The target is a protein of the DUF2255 family from Weeksellaceae, and the sequence used here may represent a single domain of it. Its binding site is a patch of helices and loops rich in aromatic side chains. The binder is a nanobody of 120 residues. Everything said here about structures and binding comes from computational prediction, with nothing measured.

Target sequence: MTKQEFKESIDSEILTGIKAGTDDHRFLDIWMVIVDDRIFARSWGIAERSWYNTFLNNENGKIKSGDKVFNIKAKIPEDLYELEEPINNAYMKTYDFGTNAFFAKGLAGKKHVEKTMEFILEDEVV

Starting nanobody: QVQLQESGGGLVQAGGSLRLSCAASGSFVSSLTFGWYRQAPGKEREFVAGIFPDGLTGYADSVKGRFTISRDNDTVYLQMNSLKPEDTAVYYCAAVNLSIRDRTPKWDYWGQGTQVTVSS

In silico complex, binder last:
């Protein structure tokens, strides 16, 4: 699967998963959005064992969408301020159904905006 | 663990008002995100209103401008004004600690519900 096809899969799937770091553990279901062909996710909290905090110490990980998995590197986007509104809009558009719309609005909160991580695709895991 | 108990339901005429309360007890109550849901007979449970720990709120389109969610320490309120017969339902309080549940959001705690009946 190409990187572009995988990003389209992320944009169309309700369930996407993350593995933060290089230790073997199960995928954690998180919300992800695509903005300008880039992959982003926001953390809800400051829990010490959050996937966000794990990436601060180890940039390596994996993303799952459908039955496909890619290796990734995580980074804090350099243009985080410019991305605030586009990412807010992407969450509101992607999760605009049922109770998810309320939770998506919550991720637009200032403290959650500052917990934004970008995922850079590497090779597919076969 | 968190326990939720609703109160304040009852019978009211259309156009009237009612205030529901949800008392929360347990660990980290101030960090909880709360929601109100309702379920009419023969229908699925639907979202009504929610409030985050920082006070940010959200509402279902069907209740915007008529209902107000608020919180005061360990208690969450739903002020319901201009009530209609279609608001008749069992109303449930729900909660989740999103800081601990740092993943796809889901309500972890539910109350037993309180009946609201709006007569025409």
């Amino acid at each position: 699967m190409t990187k572009q096809e995988f990003k389209e899969s992320i944009d169309s799937e309700i369930l996407t998963g993350i593995k933060a770091g290089t230790d073997d553990h199960r995928f954690l279901d998180i919300w992800m959005v695509i903005v300008d062909d880039r992959i982003f996710a926001r953390s809800w909290g400051i829990a010490e064992r959050s996937w966000y905090n794990t990436f601060l110490n180890n940039e390596n990980g994996k993303i799952k969408s459908g039955d496909k998995v890619f290796n990734i590197k995580a980074k804090i986007p350099e243009d985080l301020y410019e991305l605030e509104e586009p990412i807010n809009n992407a969450y509101m558009k992607t999760y605009d159904f049922g109770t998810n719309a309320f939770f998506a609005k919550g991720l637009a909160g200032k403290k959650h905006v500052e917990k934004t991580m970008e995922f850079i695709l590497e090779d597919e895991v076969v | 663990q968190v326990q939720l108990q609703e109160s304040g339901g009852g019978l009211v005429q259309a156009g009237g008002s009612l205030r529901l309360s949800c008392a929360a007890s347990g660990s980290f109550v101030s960090s909880l995100t709360f929601g109100w849901y309702r379920q009419a007979p023969g229908k699925e449970r639907e979202f009504v209103a929610g409030i985050f720990p920082d006070g940010l709120t959200g509402y279902a389109d069907s209740v915007k401008g008529r209902f107000t969610i608020s919180r005061d320490n360990d208690t969450v309120y739903l002020q319901m004004n201009s009530l209609k017969p279609e608001d008749t339902a069992v109303y449930y309080c729900a909660a989740v600690n999103l800081s601990i549940r740092d993943r796809t959001p889901k309500w972890d705690y539910w109350g037993q519900g309180t009946q609201v009946t709006v007569s025409s």

Residues are numbered sequentially along each chain, not by an antibody convention. In the starting model, the nanobody's Thr33, Phe47, Phe52, Val96, Leu98, Pro105 and Trp107 gather around the target's Trp31, Trp44, Phe102 and Phe103. Nanobody Asp102 and Thr104 hydrogen-bond to target loops, while Tyr37 bonds to target Thr99 and the backbone of Thr57 to target Lys105. Each mutant is built from, and compared with, the best design so far, called the incumbent.

What happens on changing the nanobody's glycine 50 to leucine, in CDR2? The mutant underperforms badly in silico. Gly50 only grazes target Phe102, and with leucine there is no reliable model of the complex. A plausible inference is that the absence of a side chain leaves room for the target's ring, room that leucine would occupy.

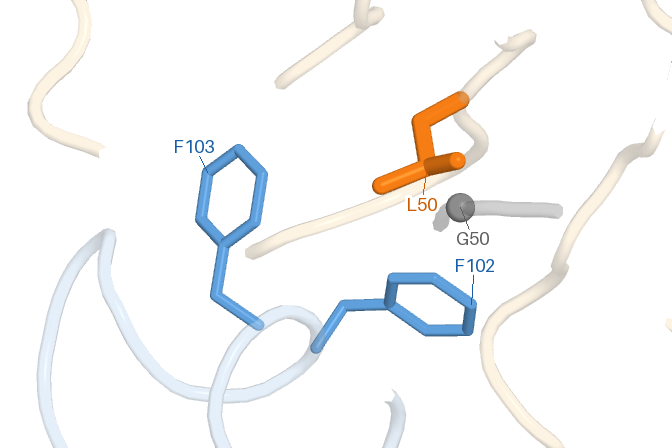
Glycine 50 to leucine beside target Phe102 and Phe103, with the old residue in gray, the new one in orange and the target's residues in blue. Here and below, any dashes link polar atoms that lie close in one sampled model; the text follows the consensus of the predictions, so the two can differ.

How does aspartate 102 to serine, in CDR3, compare with the starting design? Predicted binding is greatly reduced. The aspartate hydrogen-bonds to target Ser43 and the backbone of Trp44. Serine rests against target Ser50 and bonds through its backbone to Trp51, but the original bonds disappear, as does one from nanobody Thr104 to the backbone of target Asp29. A short, neutral side chain probably cannot replace the carboxylate as an anchor.

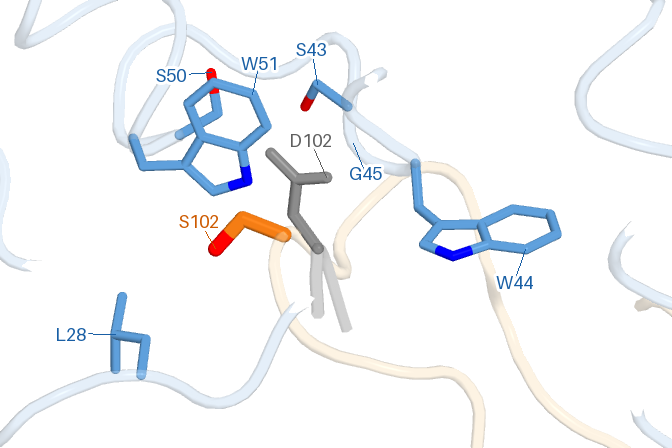
Aspartate 102 to serine, with target Ser43, Trp44, Ser50 and Trp51.

What follows from leucine 98 to tryptophan together with proline 105 to tryptophan? This mutant falls far behind in silico. Both original CDR3 residues lie against target Trp44 and Phe103, and the proline also meets Trp31. No dependable pose emerges with the tryptophans. Their bulk may overcrowd this aromatic surface, though neither can be blamed individually.

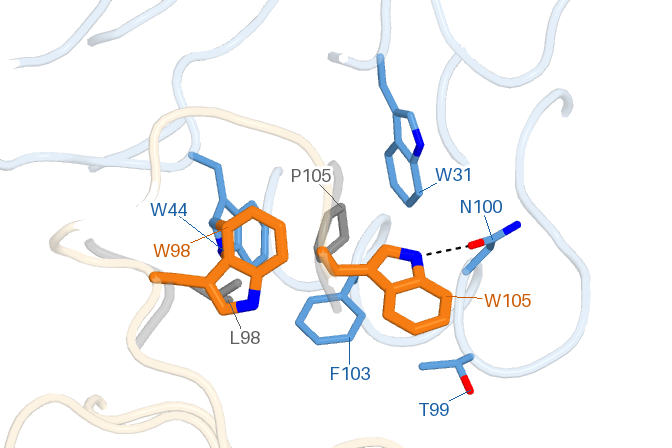
Leucine 98 to tryptophan and proline 105 to tryptophan, near target Trp31, Trp44 and Phe103.

What is the effect of phenylalanine 34 to isoleucine, in CDR1, with serine 99 to histidine, in CDR3? Predicted binding is improved, and this mutant becomes the incumbent. Phe34 only brushes target Phe102, and isoleucine makes no consistent contact. Ser99 skims target Trp44, Gly45 and Ala47, whereas the larger histidine settles against Ile46. That added packing could explain the gain, but the two mutations are not tested separately.

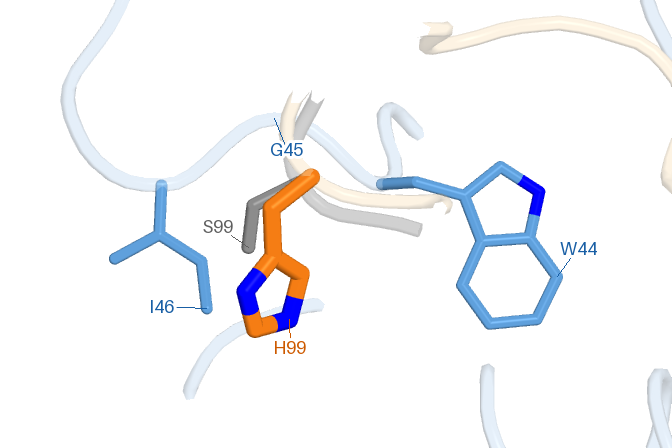
Serine 99 to histidine, with target Trp44, Gly45 and Ile46.

How does the nanobody respond to leucine 56 to phenylalanine plus proline 105 to serine? It underperforms the incumbent by a wide margin in silico. Leu56 in CDR2 leans on target Lys105, and Pro105 on Trp31, Trp44 and Phe103, but the mutant cannot be placed with confidence. Serine gives up proline's nonpolar ring and backbone rigidity, while phenylalanine adds bulk, and either could matter.

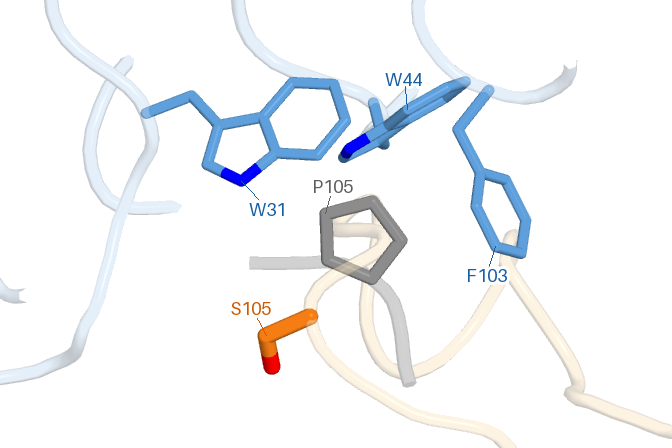
Proline 105 to serine, overlaid on the earlier design's pose, with target Trp31, Trp44 and Phe103.

What does phenylalanine 52 to tyrosine do in CDR2? It sharply reduces predicted binding. Phe52 nestles among target Trp44, Phe102, Phe103 and Gly106. Tyrosine gains a hydrogen bond to the backbone of target Phe102 but loses touch with Phe103. Nanobody Leu56 also leaves target Lys105, and Asp102 stops packing against target Trp44 and Gly45. Accommodating the hydroxyl seems to shift the interface at a cost the new bond cannot repay.

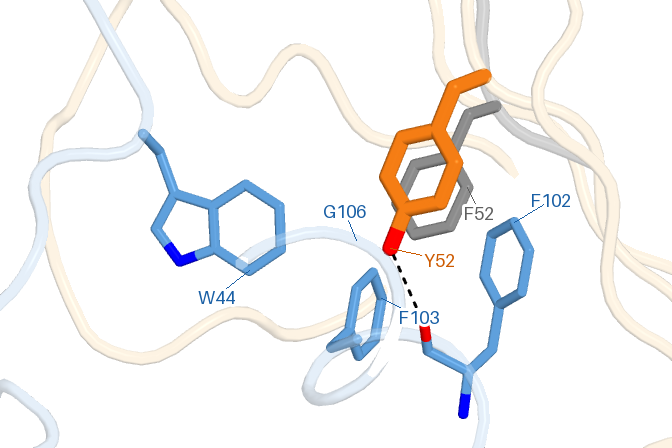
Phenylalanine 52 to tyrosine among target Trp44, Phe102, Phe103 and Gly106.

Where does glycine 58 to serine, also in CDR2, leave the design? It ends up far below the incumbent in silico. Glycine lightly touches target Phe102 and Lys105, while serine presses on Phe102. Nanobody Tyr37 trades its hydrogen bond to target Thr99 for simple packing, Phe47 loses that threonine, and Leu56 loses Lys105. Despite a new backbone bond from nanobody Asp102 to target Trp51, even this small side chain appears to unseat the binder from the helix.

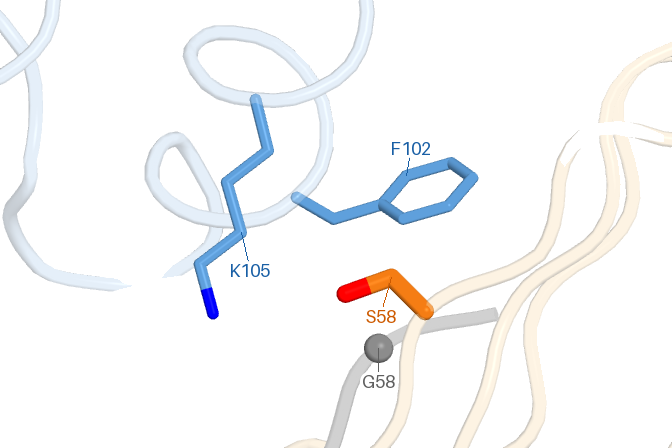
Glycine 58 to serine, with target Phe102 and Lys105.

What comes of pairing leucine 56 to asparagine with aspartate 102 to threonine? Predicted binding is heavily reduced, and no trustworthy pose remains. Asparagine puts a polar group where leucine meets target Lys105. Threonine removes the carboxylate that, in the incumbent, bonds to target Ser43 and the backbone of Trp44 and Gly45. The result agrees with the earlier serine at 102, although this pair cannot apportion the loss.

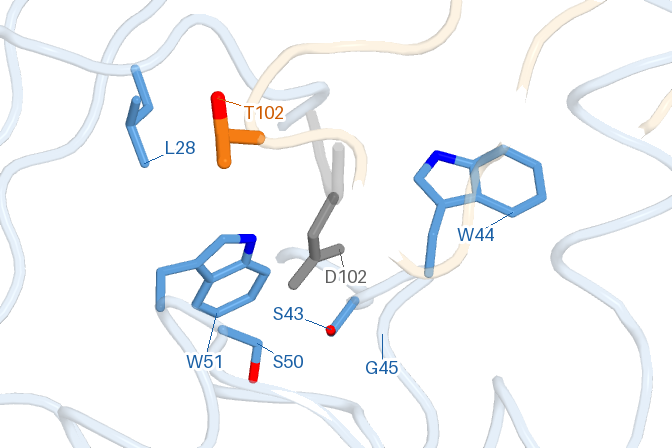
Aspartate 102 to threonine, overlaid on the earlier design's pose, with target Ser43, Trp44 and Gly45.

How does phenylalanine 52 to lysine fare? The mutant underperforms severely in silico. The ring's contacts with target Trp44, Phe102, Phe103 and Gly106 give way to an uncertain pose. A flexible, charged chain is presumably a poor filling for this nonpolar hollow, which has already proved sensitive to a hydroxyl.

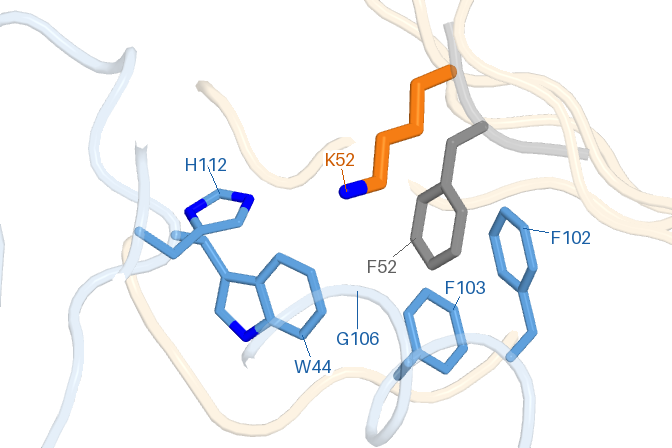
Phenylalanine 52 to lysine, with target Trp44, Phe102, Phe103 and Gly106.

What results from glycine 58 to asparagine combined with leucine 98 to isoleucine? Predicted binding is much reduced. The incumbent has Gly58 close to target Phe102 and Lys105, and Leu98 against Trp44 and Phe103, while the mutant yields no convincing complex. The earlier serine at 58 makes crowding by asparagine a reasonable suspicion, but the pair says little about isoleucine alone.

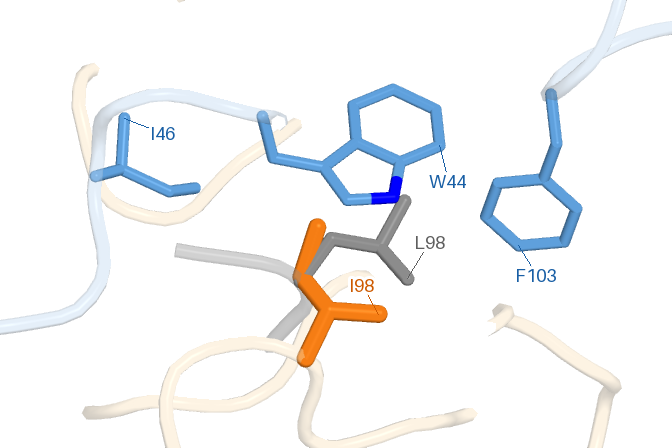
Leucine 98 to isoleucine, near target Trp44, Ile46 and Phe103.

And phenylalanine 52 to tryptophan with threonine 104 to methionine? In silico, this mutant trails the incumbent by a long way. Tryptophan touches the same target residues as phenylalanine. Methionine, in CDR3, adds packing on target Leu15 and Ile30 and keeps the backbone-to-backbone bond with Asp29, but it lacks the hydroxyl with which threonine bonds to the backbone of Asp29 and Ile30. Those lost bonds or a strained fit at 52 may be responsible; the contacts do not settle which.

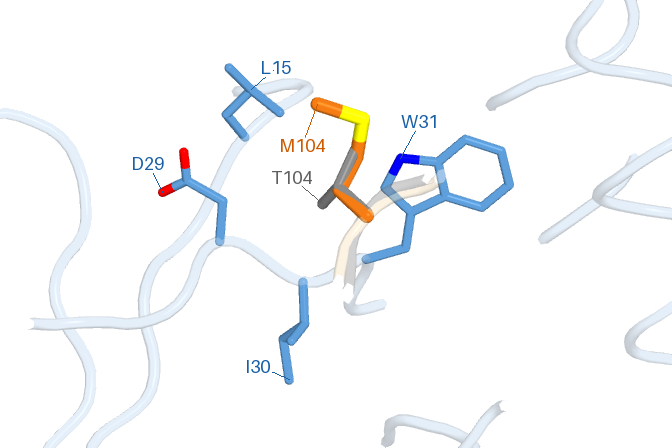
Threonine 104 to methionine, with target Leu15, Asp29, Ile30 and Trp31.

What is the outcome of leucine 56 to phenylalanine alongside glycine 58 to asparagine? Predicted binding is again greatly reduced. Both mutations enlarge CDR2 where it approaches target Phe102 and Lys105, and the modelled complex becomes unreliable. Crowding is a likely cause, but each mutation has appeared only with a partner, so their shares are unknown.

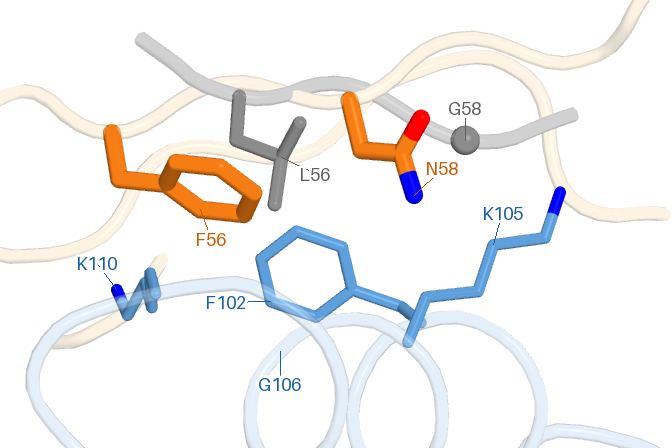
Leucine 56 to phenylalanine and glycine 58 to asparagine, near target Phe102, Lys105 and Gly106.

How do leucine 56 to tyrosine and leucine 98 to histidine perform together? They underperform by a large margin in silico. Tyrosine lies on target Phe102 and Gly106 instead of Lys105, and histidine keeps Trp44 but exchanges Phe103 for Ile46. New contacts appear, including a backbone bond from nanobody His99 to target Glu48, yet the hydrogen bonds from Tyr37 to target Thr99 and from Thr57 to target Lys105 vanish. The binder seems to shift away from its hold on the helix.

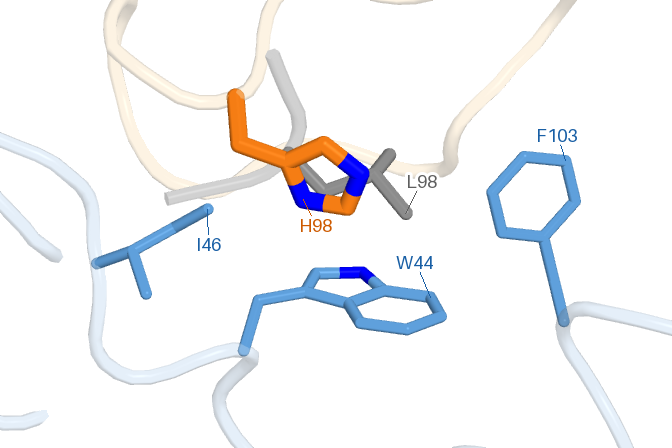
Leucine 98 to histidine, with target Trp44, Ile46 and Phe103.

What about aspartate 54 to serine, in CDR2, with threonine 104 to methionine? Predicted binding is reduced, though less drastically. The incumbent's Asp54 forms a salt bridge with target Lys111, whereas serine has no lasting contact. Methionine again reaches target Leu15 at the expense of threonine's side-chain bonds, and nanobody His99 loses target Ile46. Either polar loss could contribute. The milder decline also suggests, without proving, that tryptophan at 52 added to the earlier methionine mutant's deficit.

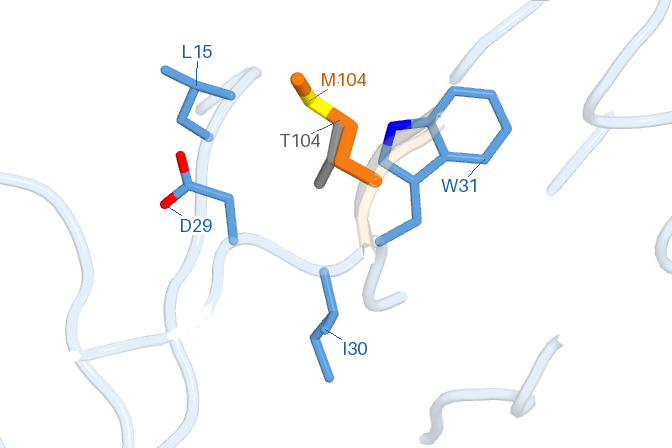
Threonine 104 to methionine beside target Leu15, Asp29, Ile30 and Trp31.

What does leucine 98 to isoleucine do by itself? The mutant outperforms the incumbent in silico and takes its place. Isoleucine retains the packing on target Trp44 and Phe103. Nanobody Thr33 now reaches Phe103 too, and His99 gains a hydrogen bond to the backbone of target Trp44, while Arg103 loses its own bond to that residue. Branching closer to the backbone may seat CDR3 more snugly. This result also points to asparagine 58 as the liability in the earlier pair.

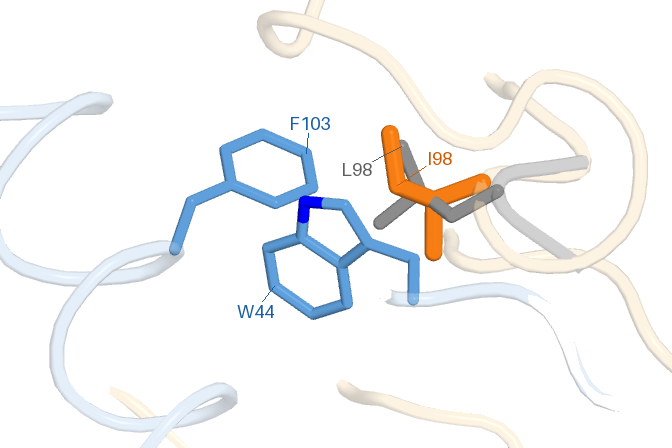
Leucine 98 to isoleucine, with target Trp44 and Phe103.

How does glycine 58 to methionine affect the new incumbent? Predicted binding is drastically reduced. Glycine just grazes target Phe102, and with methionine no credible pose is found. Since small polar and long nonpolar replacements both fare poorly, the likely requirement is free space or glycine's backbone flexibility.

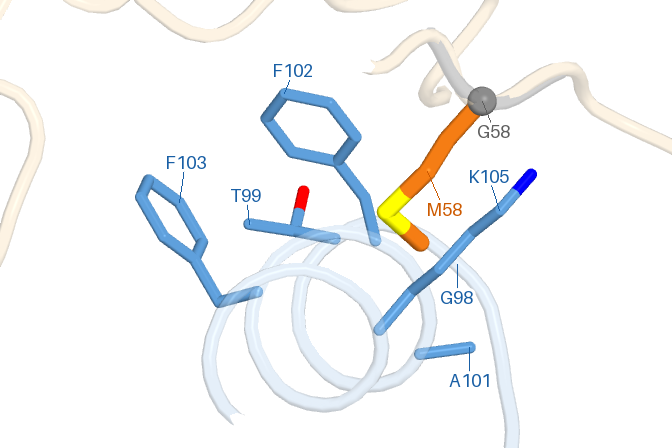
Glycine 58 to methionine, overlaid on the earlier design's pose, with target Thr99, Phe102 and Lys105.

The best design overall carries phenylalanine 34 to isoleucine, leucine 98 to isoleucine and serine 99 to histidine. It far outperforms the starting nanobody in silico, and its interface is predicted with confidence.

Final nanobody: QVQLQESGGGLVQAGGSLRLSCAASGSFVSSLTIGWYRQAPGKEREFVAGIFPDGLTGYADSVKGRFTISRDNDTVYLQMNSLKPEDTAVYYCAAVNIHIRDRTPKWDYWGQGTQVTVSS

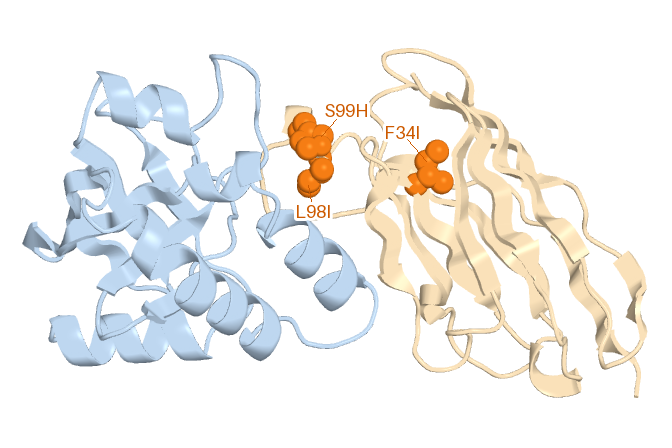
The whole final complex, with the target in pale blue, the nanobody in pale orange and the side chains that differ from the start as orange spheres.

For this target, the predictions favor a close, nonpolar fit around its Trp31, Trp44, Phe102 and Phe103. On the nanobody, that means phenylalanine at 52 and isoleucine at 98, supported by Phe47, Val96, Pro105 and Trp107. Leucine at 56 and proline at 105 look worth keeping, although they are only ever changed in pairs.

Around that core, the models favor precisely placed polar groups: aspartate at 102 for the target's Ser43 to Gly45 loop, threonine at 104 for its Asp29 and Ile30 backbone, and histidine at 99, introduced along with isoleucine 34, for its Trp44 and Ile46. The best design also retains the bonds from Tyr37 to target Thr99 and from Thr57 to target Lys105.

The predictions argue against adding side chains at the nanobody's Gly50 and Gly58, placing a hydroxyl or charge at 52, and removing the carboxylate at 102. They also discourage crowding the aromatic core or accepting a new contact that displaces established ones.